Mutations in a minibinder against a bacterial FMN-binding domain protein

Target, the FMN-binding domain protein: MRYAGLLLLVCGWMLAPAGRAQDQVFLTPEEALAEVFPEGRYFQHDTLRFSPEELEAAKQALRRTEPLDSMLVVTRVYNAEGQFLGYAVITEELGKHRPITFIVGVRPDFSVEKVAVMVYRESHGGQVRLPRFLYQYRGKTLRDPIQTHRDIVNVSGATISVNSLNRGIKKVLYFVTTHYQKHPPQLTYHPN

Starting binder, 83 residues: MEELRREMDELERLLDSDDDDAFLSIRKLFKRILFSIASSSSSSSSSSFDFVEYYLAYLYKSNFSKDELREMLAIMYRYVDEQ

The predicted pose of the binder on its target:
Amino acid sequence: MRYAGLLLLVCGWMLAPAGRAQDQVFLTPEEALAEVFPEGRYFQHDTLRFSPEELEAAKQALRRTEPLDSMLVVTRVYNAEGQFLGYAVITEELGKHRPITFIVGVRPDFSVEKVAVMVYRESHGGQVRLPRFLYQYRGKTLRDPIQTHRDIVNVSGATISVNSLNRGIKKVLYFVTTHYQKHPPQLTYHPN
Amino acid sequence: MEELRREMDELERLLDSDDDDAFLSIRKLFKRILFSIASSSSSSSSSSFDFVEYYLAYLYKSNFSKDELREMLAIMYRYVDEQ
């Protein structure tokens, strides 16, 4: 019974064709976690839930007018020795017409460790997945602009997608920083 | 519960359509249903519904075949009916 939900998620894997005409899946959730935290061994998922007041504060701080999701899944990542490595968040932001799915690795000091694109659903602008572009986010915090033509160098032909990533990364930094400053994580994980 | 079931019925109707332009509508409604279930799941006991698993699948496999979405929706119906 526990595997019924897992079997539903796995069925497409065995028969799925390699790539689709417009959509490309580059990383599964497991691969994305390994991409941002290669030494990660233990993963603890937190479902953050936000009040209407918290969502309004976030919209104002992020200068966003669109509704924000009332929940965010944050994965706390630990190495084989049980030491805390940081936070991983898989999320999406609307590109031109379809969402971009990506992972943000955040260090314990609330700076970006690494960003990776997991799914890209547009015919243009996919250059945002290139490592040399994504490397620009490393070390960014909520105090940085994370803004095209300020501290983020644009990719020609991909401005909408770059702006989408900037919004999503700042969103992740905001919620991870504000939540875990108030609710510090366990720094050591002990498997039974 | 009546509102949540109405949303699931609407998602099933959208999945039965041949309209490829329904992509964003299907995703928006599917996510709204997931969040509604998660908001009410504090009373769940031995339920097989795993919000994190389904939400990661929503994010990662957002080009689900309609058959996959129907299977997920069937599990959601069963979960809601058991609550």

The site centers on target strands carrying Met71, Val73 and Ile90, covered by the binder's helix 3 and by Phe35 of helix 2. Charged residues border this nonpolar patch: binder Arg27 and Lys31 form salt bridges with target Glu92 and Asp69, respectively. All structures and outcomes here are computed, not measured, and real binding may differ. Each round mutates the working design, the best so far. Residues belong to the binder unless marked as the target's.

Round 1. The model suggests that S46Y, E53I and K61E leave affinity far lower. Loop residues Ser46 and Lys61 have no stable target contacts beforehand, and Glu53 in helix 3 only grazes target Leu6 and Leu9. The variant cannot be placed reliably, and the old contacts do not explain why.

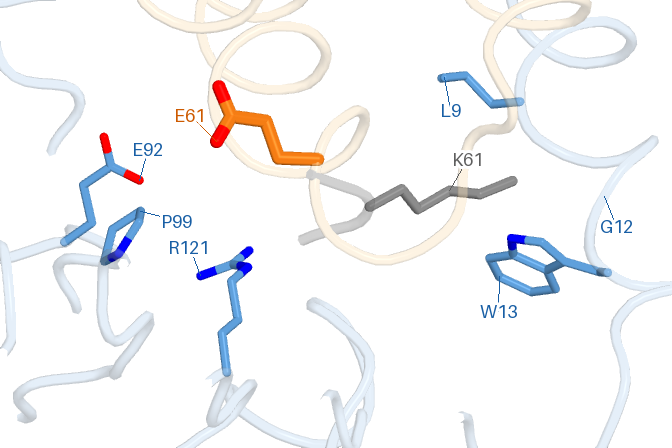
K61E, overlaid on the earlier pose, with the old side chain gray, the new one orange, and target residues including Trp13, Glu92 and Arg121 blue. Only one of the repeated predictions is pictured each time, with dashes for its possible hydrogen bonds; some don't hold up in repeat predictions, and the text doesn't count them.

Round 2. For F23L, F35V, S48V and E68K, the prediction is poorer binding. In helix 2, Leu23 loses phenylalanine's contact with target Arg98, while Val35 keeps target Met71 but loses target Asp69. Positions 48 and 68 stay off the interface, so reduced packing by the smaller side chains is a plausible cause.

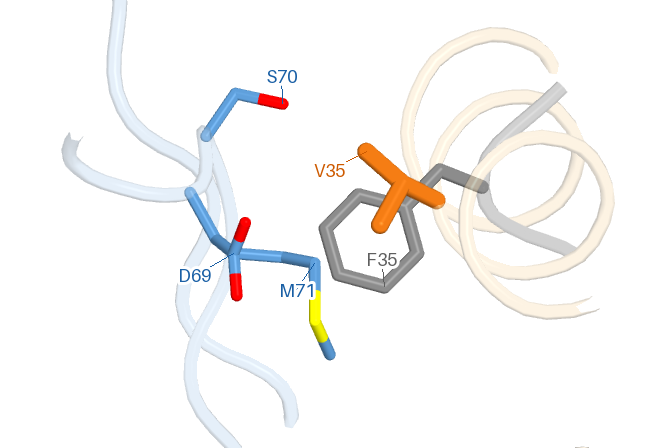
F35V beside target Asp69, Ser70 and Met71.

Round 3. Given Y60M, S62T and N63P, the model expects essentially unaltered binding. Tyr60, ending helix 3, lies against target Val25, Leu27, Thr28 and Pro29; methionine instead meets target Pro29, Met118 and Val119. In the following loop, Thr62 and Pro63 rest against target Asp23, replacing Asn63's hydrogen bond. These exchanges appear to balance.

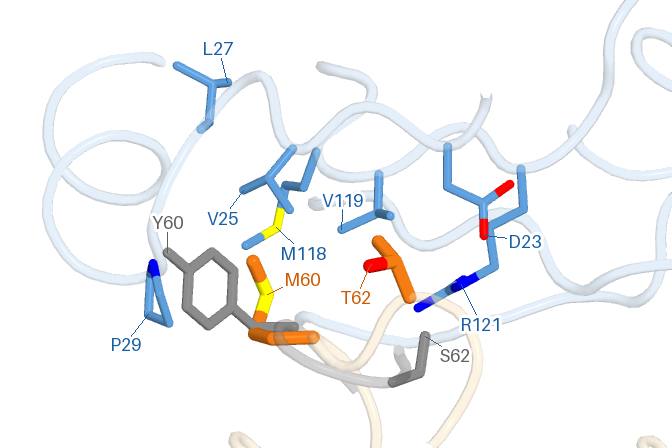
Y60M and S62T with target Asp23, Pro29, Met118 and Val119.

Round 4. The model suggests that L59H, Y60E and I75M lower affinity. The pose shifts, and His59 keeps leucine's packing against target Ile90, Thr91 and Glu92 but loses the backbone hydrogen bonds to target Thr101 and Arg121. Glu60 gives up target Val25 and Leu27, while position 75 makes no contact. Polar side chains may suit these partly nonpolar spots poorly.

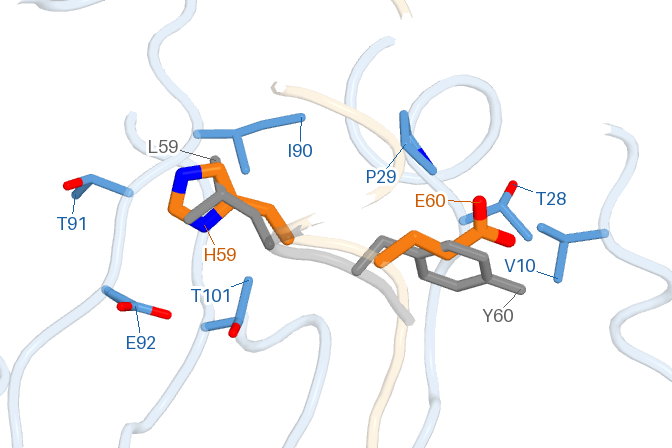
L59H and Y60E with target Thr28, Pro29, Ile90 and Glu92.

Round 5. The predicted result of F23E, R27I, L59S and N63E is far poorer binding. Every replaced residue has a target partner: Phe23 meets target Arg98, Arg27 pairs with target Glu92, Leu59 covers target Ile90 through Glu92, and Asn63 bonds to target Asp23. No reliable pose emerges, possibly because packing and a salt bridge go together.

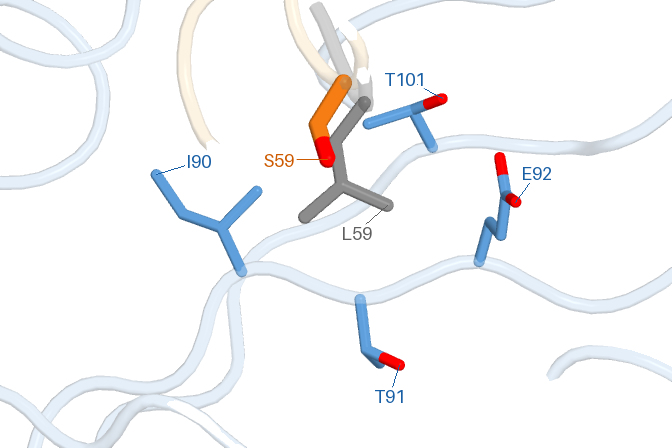
L59S with target Ile90, Thr91, Glu92 and Thr101.

Round 6. With F23Y, K61M, N63I and M72F, the model expects diminished binding. Tyr23 retains target Arg98, and both it and the Met61 backbone gain hydrogen bonds to target Arg121. Ile63 touches target Ala21 and Asp23, now bonding to the latter through its backbone; position 72 stays unengaged. The pose shifts, but these apparent gains leave the decline unexplained.

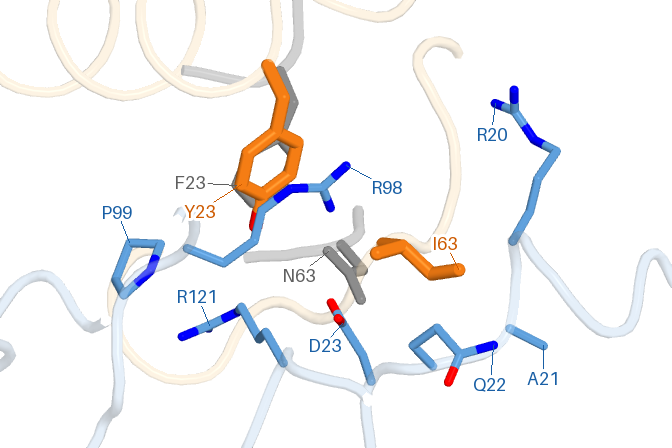
N63I and F23Y with target Ala21, Asp23, Arg98 and Arg121.

Round 7. The model suggests that F23I, L56F and S62T leave affinity about where it was. In a shifted pose, the larger Phe56 keeps target Ile90 and adds target Pro29, His45 and Val73. Thr62 meets target Asp23 and Val25, while Ile23 loses target Arg98, perhaps offsetting the added packing.

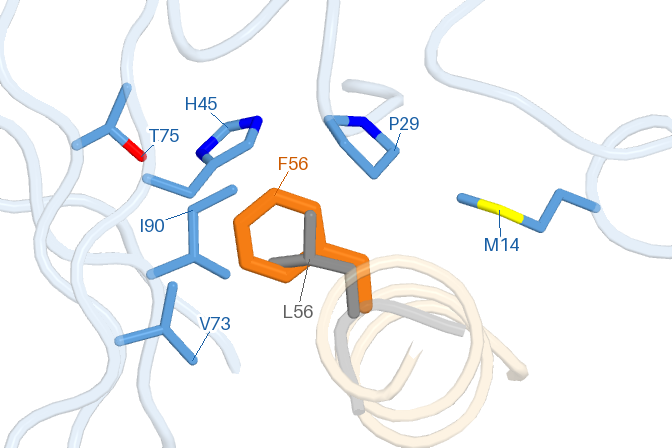
L56F among target Pro29, His45, Val73 and Ile90.

Round 8. For E53A, Y60M and S62T, predicted binding is largely unaffected. Met60 again reaches target Met118 and Val119, Thr62 meets target Asp23, and Ala53 drops a marginal contact. The binder shifts so that Phe51 replaces Tyr55 against target Val73. As in round 3, methionine seems a comparable substitute for Tyr60.

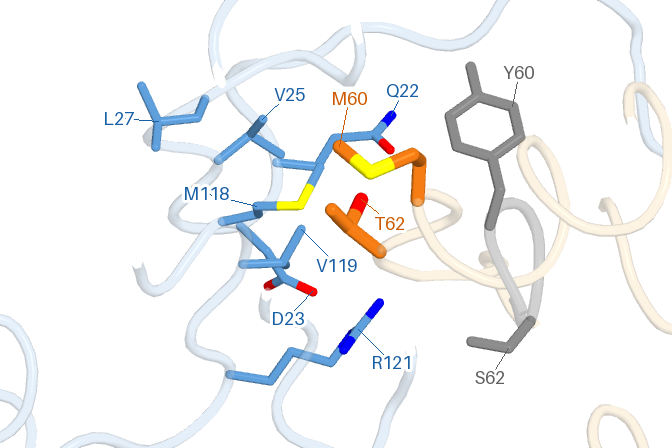
Y60M and S62T with target Asp23, Val25, Met118 and Val119.

Round 9. Given F35W, Y55D, E71P and M72L, the model expects weaker binding. Trp35 keeps target Met71 but loses target Asp69, and Leu72 gains target Trp13. Asp55 puts a charge against target Val73 in place of an aromatic ring, and Pro71, though off the interface, may distort helix 4. No single cause is isolated.

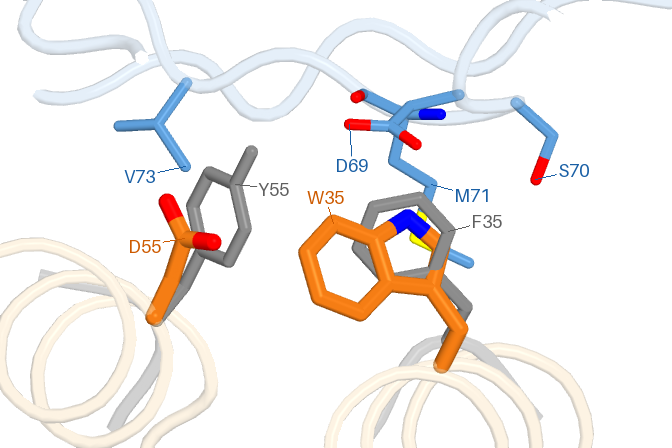
F35W and Y55D with target Asp69, Met71 and Val73.

Round 10. The model suggests that D20E, Y54F and N63P raise affinity. Pro63 trades a hydrogen bond to target Asp23 for packing, Phe54 brushes target Leu6, and position 20 remains unengaged. Elsewhere, Phe51 gains target Val73 and Glu53 settles against target Leu6. Proline may stiffen the loop, but round 3 includes it without benefit, so the credit is uncertain. These three mutations are the first carried into the working design.

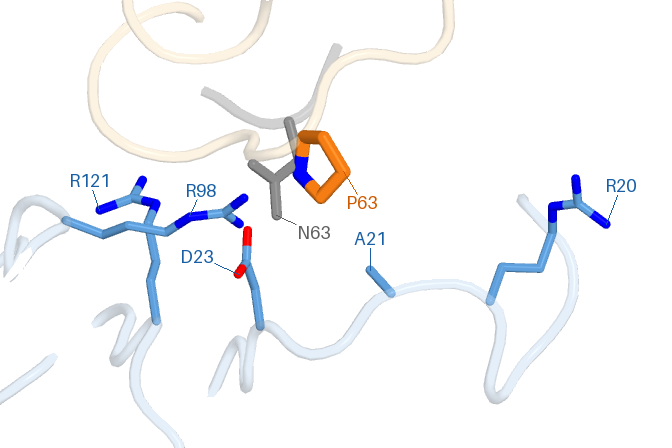
N63P near target Arg20, Ala21 and Asp23.

Round 11. The prediction for V52P, K61M and F64D is improved binding. Pro52 preserves valine's contacts with target His45 and Val73, and sits early in helix 3, where proline is often tolerated. Lys61, which now engages target Val10 and Trp13, gives way to a methionine whose backbone bonds to target Arg121; position 64 makes no contact. The pose shifts, with Leu24 replacing Phe23 against target Arg98. The Met61 bond also appears in round 6, so any benefit seems to depend on context. All three mutations join the working design.

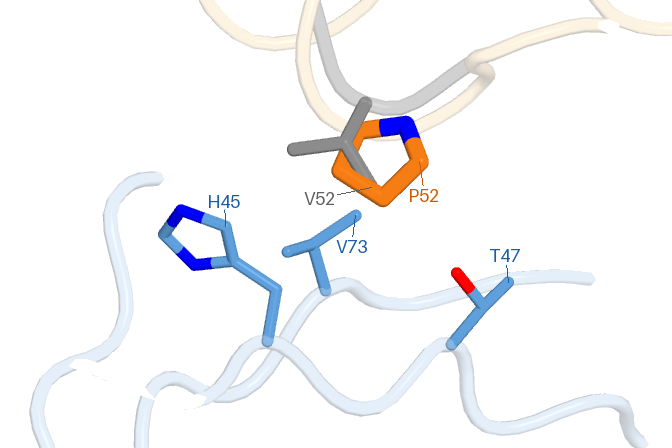
V52P beside target His45, Thr47 and Val73.

Round 12. Given F35I, S41A and P52H, the model expects greatly diminished binding. Ile35 and His52 keep their predecessors' partners, and position 41 has none. However, the binder moves, and Tyr55 loses both a hydrogen bond to target Asp69 and its packing against target Val73. The reshaped side chains may disturb how helix 3 sits.

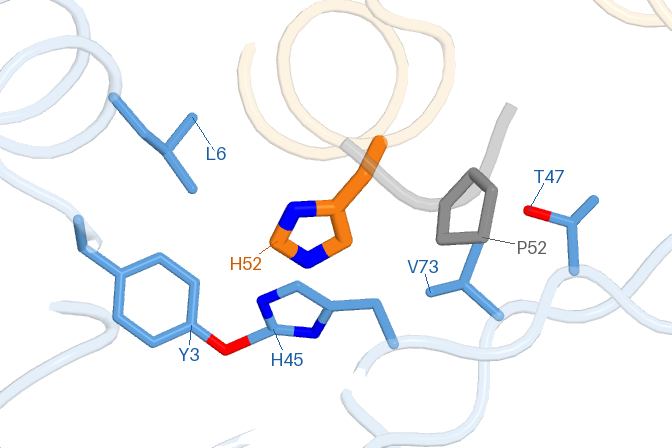
P52H with target His45, Thr47 and Val73.

Round 13. The model suggests that L24N, F51L and Y58H leave affinity much lower. Asn24 loses target Arg98, and Leu51 retains target Met71 without reaching target Thr47 or Val73. His58 loses tyrosine's packing and hydrogen bond with target Glu92. The pose shifts and Tyr55 again loses its bond. The smaller side chains at 51 and 58 probably lack the necessary reach.

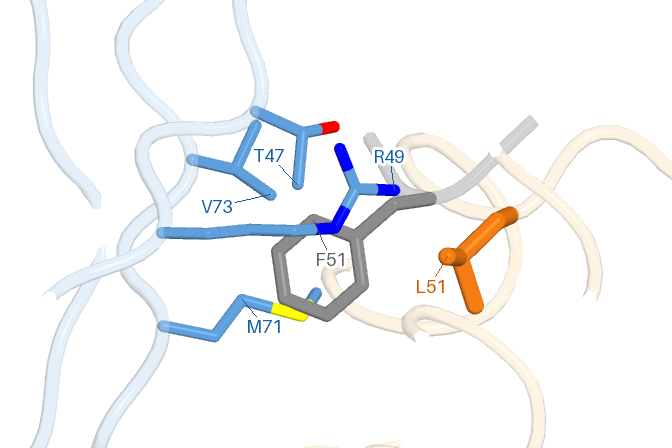
F51L with target Thr47, Met71 and Val73.

Round 14. For F51H, L56I and L59Y, the computed result is far poorer binding. His51 loses all of phenylalanine's contacts, Ile56 moves from target Ile90 to target Pro29, and Tyr55's bond to target Asp69 disappears. Tyr59 preserves leucine's contacts, so the more polar ring at 51 is a likely, though unproven, contributor.

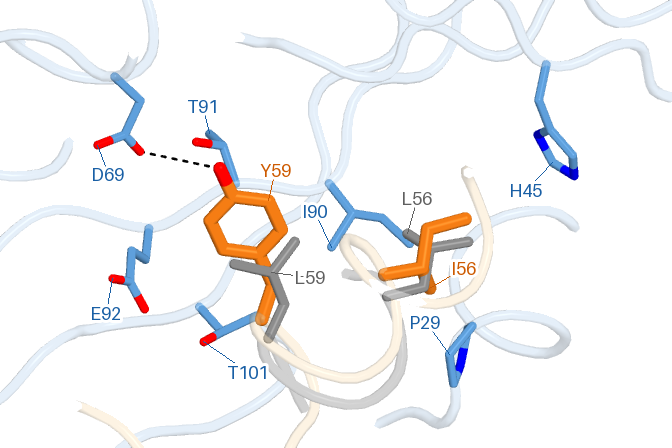
L59Y and L56I with target Pro29, Ile90, Glu92 and Thr101.

Round 15. With L56H, Y60M, S62T and K66Q, the model expects improved binding. His56 keeps target Ile90, and Met60 exchanges target Val25 for target Met118 and Val119. Thr62 touches the target only lightly, and position 66 stays clear. Y60M and S62T bring no net gain in rounds 3 and 8, so the other mutations or the changed background may matter; the contacts do not say which. All four are carried forward.

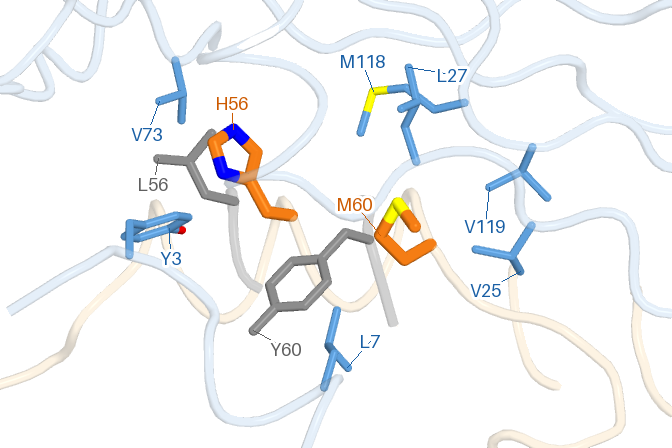
Y60M and L56H with target Val25, Val73, Met118 and Val119.

The best design combines D20E, V52P, Y54F, L56H, Y60M, K61M, S62T, N63P, F64D and K66Q. It is predicted to bind far better than the start, with a confidently modelled interface.

Final binder: MEELRREMDELERLLDSDDEDAFLSIRKLFKRILFSIASSSSSSSSSSFDFPEFYHAYLMMTPDSQDELREMLAIMYRYVDEQ

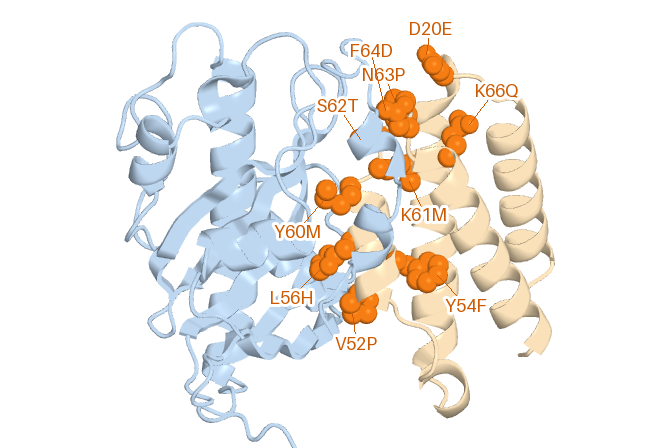
The final complex, with the target pale blue, the binder pale orange, and side chains that differ from the start as orange spheres.

The predictions favor an interface carried by helix 3: phenylalanine at 51 across target Thr47, Met71 and Val73, tyrosines at 55 and 58 bonding to target Asp69 and Glu92, and leucine at 59 against target Ile90 through Glu92. Position 52 suits compact proline or valine. There is more latitude at 56 (leucine, phenylalanine or histidine) and 60 (tyrosine or methionine). On helix 2, they favor keeping Phe35 over target Met71, and positive charges at 27 and 31 opposite target Glu92 and Asp69.

The predictions disfavor variants with smaller side chains at 51 or 58, acids at 55 or 60, histidine at 52, or replacements for Phe35 or Leu59. Because mutations always come in groups, each of these preferences is an inference.